User: Which surface of this prolyl hydroxylase family protein from Burkholderiales does the nanobody cover?

Target: MYYPTGAGSEPHHDYLAPTNAANRESIARSGQRVSTLVTYLNDVPEGGQTVFPQLGLAVSPIRGNACYFEYGDGKGGVDARSLHASAAVIRGEKWVMTKWMRERRFVAAGSQNSIR

Starting nanobody: QVQLQESGGGLVQAGGSLRLSCAASGGTIKRLNMAWFRQAPGKAREFAAGIFWVGGFTDYEDSVKGRFTISRDNAKNTMYLQMNSLKPEDTAVYYCAAKRPRPVYRLGAEEGYDYWGKGTQVTVSS

The two are predicted to dock like this:
Amino acid sequence: MYYPTGAGSEPHHDYLAPTNAANRESIARSGQRVSTLVTYLNDVPEGGQTVFPQLGLAVSPIRGNACYFEYGDGKGGVDARSLHASAAVIRGEKWVMTKWMRERRFVAAGSQNSIR
Amino acid sequence: QVQLQESGGGLVQAGGSLRLSCAASGGTIKRLNMAWFRQAPGKAREFAAGIFWVGGFTDYEDSVKGRFTISRDNAKNTMYLQMNSLKPEDTAVYYCAAKRPRPVYRLGAEEGYDYWGKGTQVTVSS
């Protein structure tokens, strides 16, 4: 992902809300998102922190660092503490690699059964 | 070196309101995460409210959520705490504090604050 100067995100969850057909199909096919890894690919001179408002926590975008978080609440819902935003980039630009992990499901006949 | 000075404390009746100010000198607050801590008589100092320098994001202790509002005015180099619906248990010395950005920081972690004010007394009578 790329954030030019002035860019950021609204507070959100990475959990796929079943509020549209694309998300519902994605969940049915591959399972719900359960965790996120954000890897910072460059140093951002000013701004661009990953902010978790419900935790009062911020992570600065330093090249080679990463932020990992899980958002299951243990009851099939989303942990409100995983709410996060990218603060606006004030100077420079921000490059991140984002990996969303899915729950692993058993797949019928002809598929690998093990979970890793 | 940033120096912080609180003002606006005093005596107020329960249900009343006060606005605290934290004026900074010797440097700008523009890049500082800031917070209010409070210490009631005979108790440990505790986090009340904090504000990140990025995006204006805030955090509040549960006991003050919905009653207290933290804000900042970088042009006046001042942070504020608006305290509404005050209760006798809000009686404390209120401290403003500031910390420089770090790779990872948490607003409620007292140990990480670089600059502290001397405190202002707030007394809420019943």

Model: It covers a patch of strands and loops, mainly target residues E46 to I62, plus A85, A87 and I90. CDR2 lays side chains across it, CDR3 hydrogen-bonds along the backbone at target G56, A58 and S60, and CDR1 reaches target E46. Numbering is sequential along each chain, without an antibody scheme. All structures and outcomes here are computed predictions, with no binding measurements behind them.

User: What does P101A in the nanobody's CDR3 do?

Model: It is predicted to bind more weakly than the starting design. P101 has no steady target contact, yet the variant cannot be placed with confidence. Proline restricts the backbone, so it may help shape the loop in this sequence.

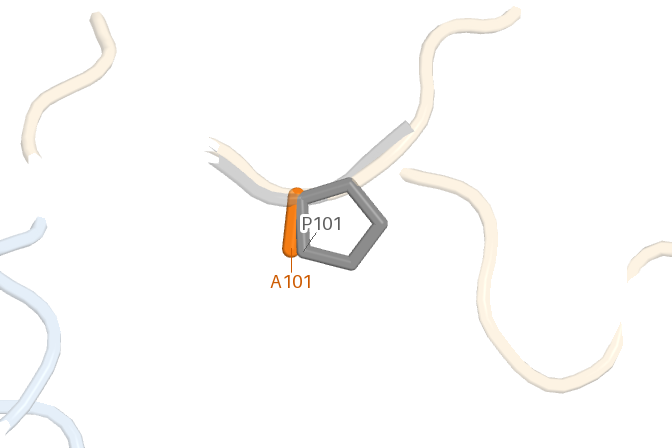
P101A, with no target residue near enough to draw; close-ups show old side chains in gray, new ones in orange and target residues in blue. Dashes in these pictures mark polar contacts in a single prediction; the text counts only contacts that most of the models share.

User: What about F52H in CDR2 with Y105F in CDR3?

Model: The pair greatly underperforms the starting design in silico, leaving no reliable pose. F52 normally rests against target V51, G56, L57 and A58, a largely nonpolar patch that may suit histidine poorly. Y105 lies against target A58 and pairs with its backbone, and phenylalanine removes its hydroxyl. Either mutation could be responsible.

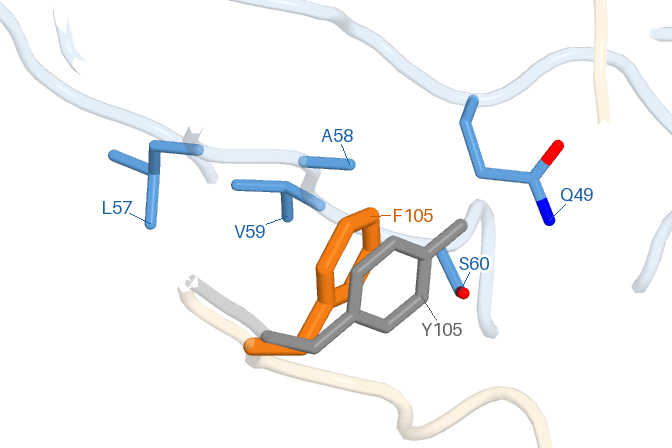
Y105F, overlaid on the earlier design's pose, with target Q49, L57, A58, V59 and S60.

User: And N33D in CDR1 together with P101A?

Model: This combination is predicted to boost binding and becomes the current lead. Position 33 has no steady target contact before or after, A101 grazes target Q49, and nanobody F57 gains packing against target P11. Since P101A alone fares worse, the aspartate appears to change its effect, perhaps through loop shape. N33D is not tested alone.

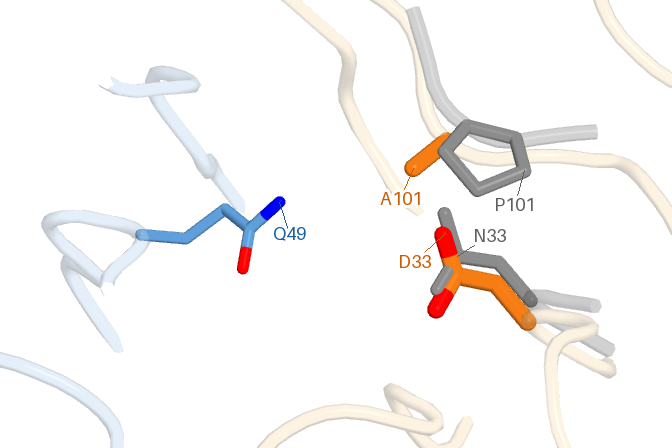
N33D and P101A, with target Q49.

User: How does R106L in CDR3 compare?

Model: It underperforms the current lead in silico. Leucine keeps arginine's contact with target L57 but loses its hydrogen bond to the backbone of target L55. Nonpolar contact alone seems not to replace what the long, charged side chain offers.

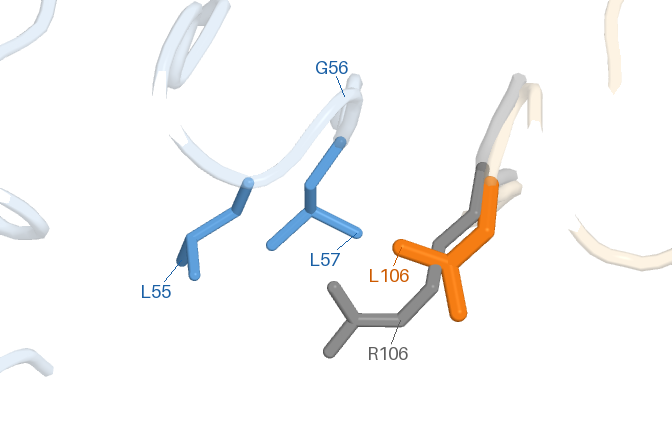
R106L, with target L55, G56 and L57.

User: What happens with R106M and L107Q?

Model: Binding is predicted to diminish sharply, and the variant's position becomes uncertain. Methionine cannot make arginine's hydrogen bond to target L55. L107 bonds to target G56 through its backbone, which glutamine could also do, so its side chain may matter for supporting the loop. The two effects cannot be separated.

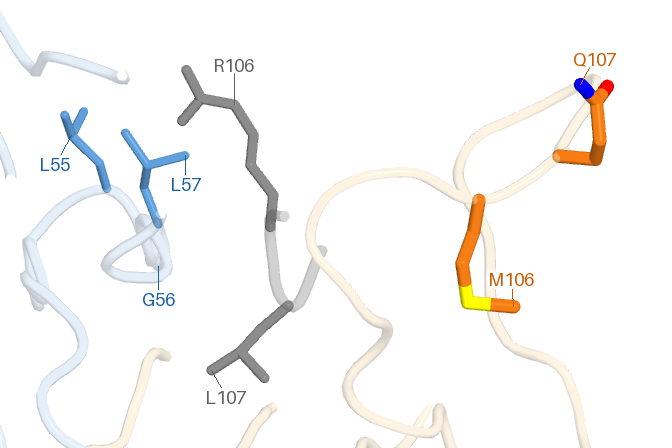
R106M and L107Q, overlaid on the earlier design's pose, with target L55, G56 and L57.

User: What does K99M in CDR3 do?

Model: It is predicted to bind more tightly, and joins N33D and P101A in the current lead. Neither lysine nor methionine touches the target steadily, so contacts do not explain the gain. An uncharged side chain might settle better at the base of the loop.

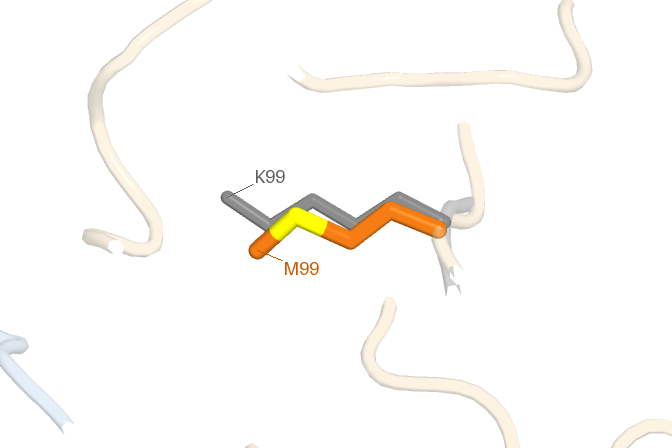
K99M, with no target residue near enough to draw.

User: How about W53F and F57P, both in CDR2?

Model: Together they underperform the current lead in silico. W53 sits against target G47 and I90, whereas the smaller phenylalanine only brushes those and Q49. Proline at 57 keeps target V51 and P53 but loses P11 and A85. Nearby, nanobody V54 trades target Q49 for A88, and Y105 picks up Q49. Reduced aromatic coverage is a plausible cause, though neither mutation is isolated.

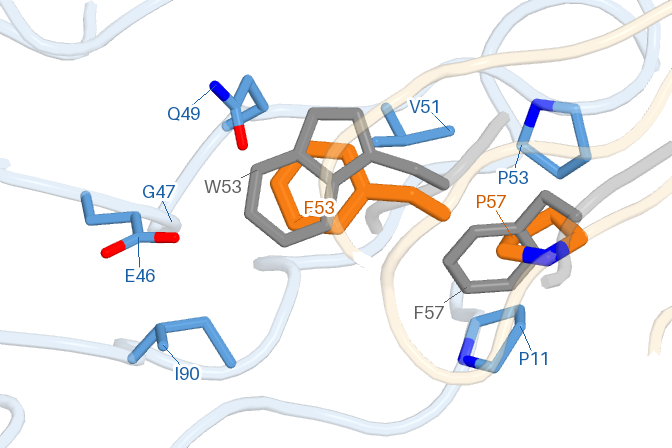
W53F and F57P, with target P11, E46, G47, Q49, V51, P53 and I90.

User: And R102N with Y105S in CDR3?

Model: Predicted binding is about unchanged, so the current lead stays. Both positions keep their backbone hydrogen bonds, 102 to target S60 and 105 to target A58, which may explain the tolerance. Serine gives up tyrosine's packing on A58. Elsewhere, nanobody L107 gains packing on target G56, while R31 loses its packing on target E46 and F57 loses target P11.

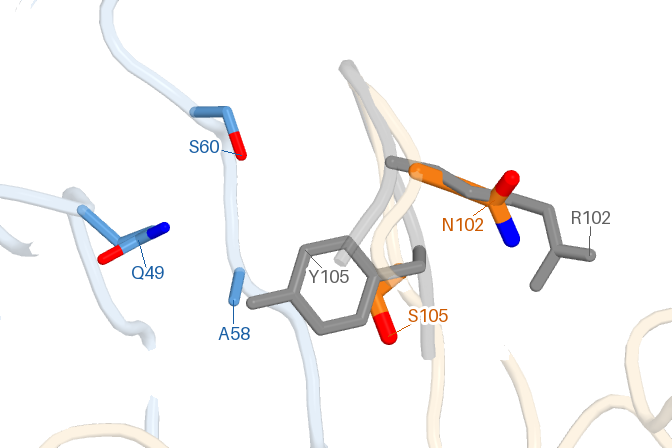
R102N and Y105S, with target Q49, A58 and S60.

User: What does R106L do now that K99M is present?

Model: Again, the variant is predicted to bind more weakly. In this lead, arginine shows no hydrogen bond to target L55, and both side chains simply rest on target L57. That bond therefore cannot explain both results, and arginine's charge or reach may be what counts.

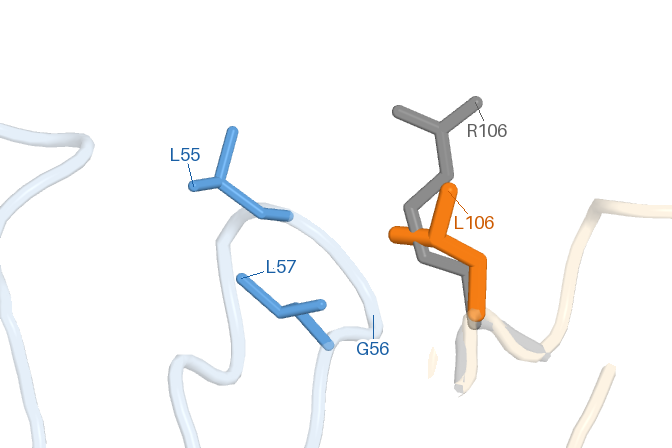
R106L in the K99M background, with target L55, G56 and L57.

User: What about F57K?

Model: It falls far short of the current lead in silico, with no dependable pose. F57 spans target P11, V51, P53 and A85, all nonpolar. A flexible, charged lysine is probably a poor substitute for a broad ring there, consistent with the decline in the variant carrying proline.

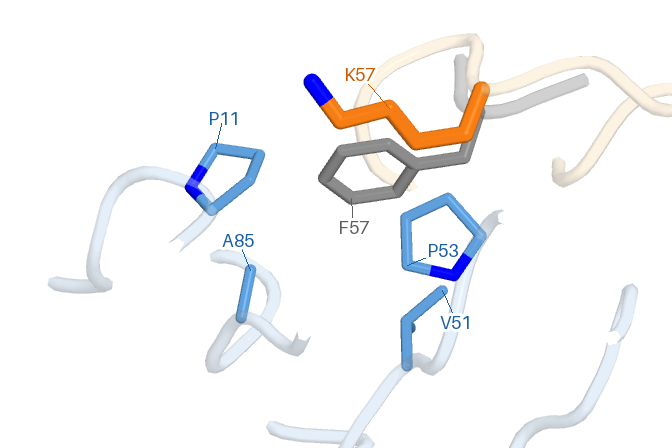
F57K, with target P11, V51, P53 and A85.

User: And V54S in CDR2?

Model: This mutation is predicted to diminish binding greatly. V54 fits against target Q49 and A87, while the serine variant has no trustworthy placement. Serine is smaller and polar, so it probably fills that space less well.

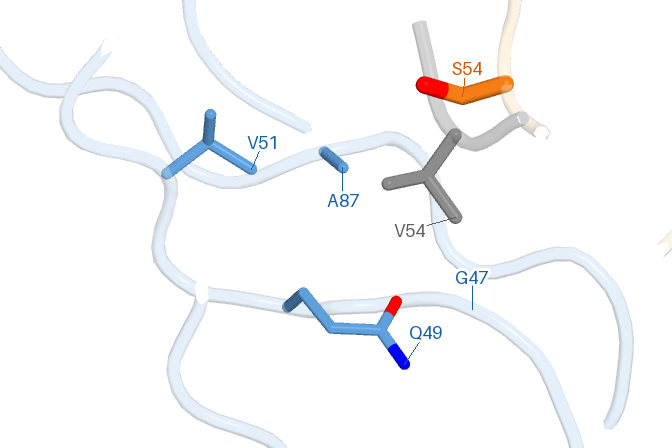
V54S, overlaid on the earlier design's pose, with target G47, Q49, V51 and A87.

User: How does R31G in CDR1 fare?

Model: It outperforms the current lead in silico and is carried forward. Arginine's salt bridge with target E46 disappears, and glycine makes only a glancing contact. However, nanobody W53 now hydrogen-bonds to E46, and Y105 gains packing on target Q49. Removing the long side chain may let these aromatics settle more favorably.

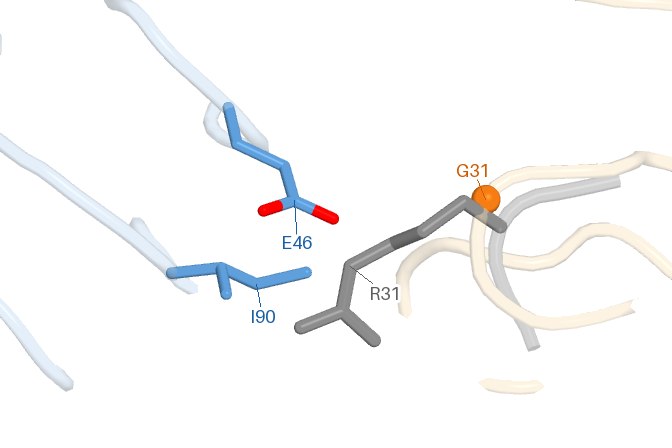
R31G, with target E46 and I90.

User: What does R102D do?

Model: It is predicted to bind far more weakly. The backbone hydrogen bond to target S60 survives, so contacts do not account for the drop. Because neutral asparagine is tolerated here, at least alongside Y105S, the negative charge is the likelier problem.

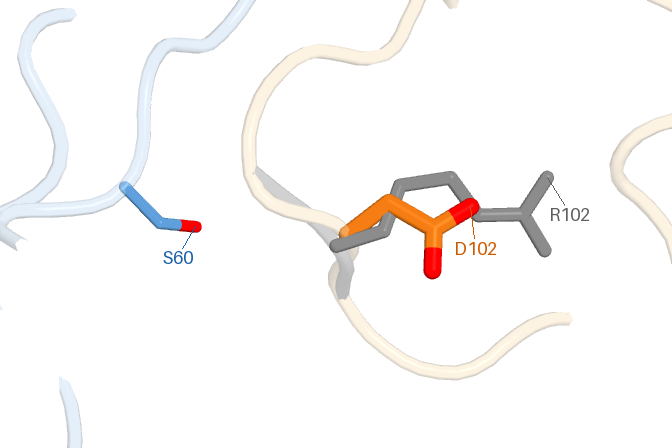
R102D, with target S60.

User: And G55M in CDR2?

Model: The variant underperforms in silico. Glycine has no steady contact, and methionine adds packing on target A85 and A87. But nanobody W53 loses both its hydrogen bond to target E46 and its packing on I90, and Y105 loses target Q49. The added bulk seems to disturb contacts worth more than the new ones.

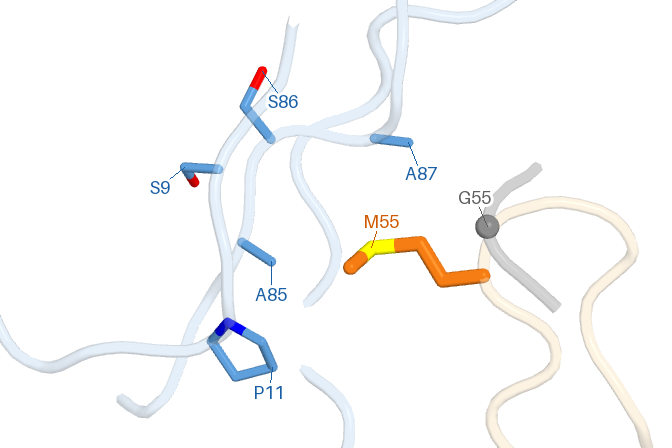
G55M, with target S9, P11, A85, S86 and A87.

User: What about Y105D?

Model: Predicted binding is weaker than the current lead's. Aspartate keeps the backbone hydrogen bond to target A58 but loses the ring's packing on target Q49 and A58. Serine is tolerated here alongside R102N in an earlier lead, so the cost may come from the charge or from the Q49 contact that lead lacks.

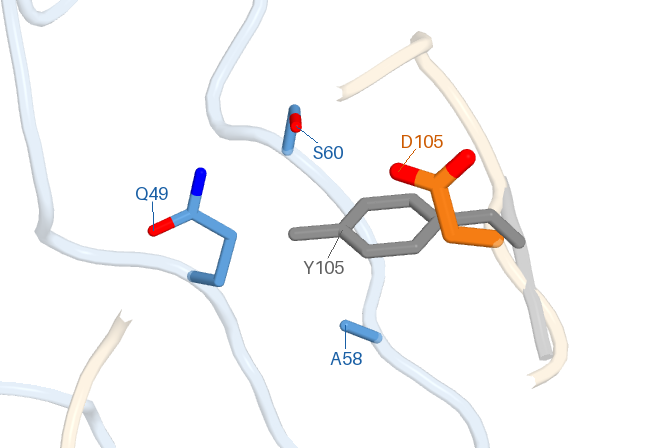
Y105D, with target Q49, A58 and S60.

User: Which design is best overall?

Model: The one carrying R31G, N33D, K99M and P101A. It far outperforms the starting design in silico, and its interface is predicted with confidence.

Final nanobody: QVQLQESGGGLVQAGGSLRLSCAASGGTIKGLDMAWFRQAPGKAREFAAGIFWVGGFTDYEDSVKGRFTISRDNAKNTMYLQMNSLKPEDTAVYYCAAMRARPVYRLGAEEGYDYWGKGTQVTVSS

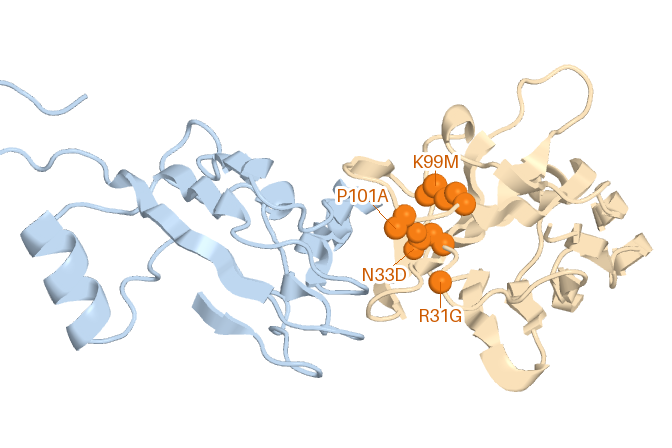
The final complex, with the target in pale blue, the nanobody in pale orange and side chains that differ from the start as orange spheres.

User: What does this target want from a binder?

Model: The predictions favor nonpolar and aromatic CDR2 side chains: F52 over target V51 and G56 to A58, W53 at target E46 and I90, V54 against target Q49 and A87, and F57 across target P11, V51, P53 and A85. The evidence is most direct for 54 and 57, since 52 and 53 change only in paired mutations.

In CDR3, they favor preserving the backbone hydrogen bonds from 102 and 103 to target S60, from 105 to A58 and from 107 to G56, with tyrosine at 105 and arginine at 106. Around this core, they prefer glycine at 31, methionine at 99, and D33 together with A101.

They argue against serine at 54, bulk at 55, lysine at 57, aspartate at 102 or 105, and leucine at 106. An added contact or a salt bridge is best judged by what happens to its neighbors.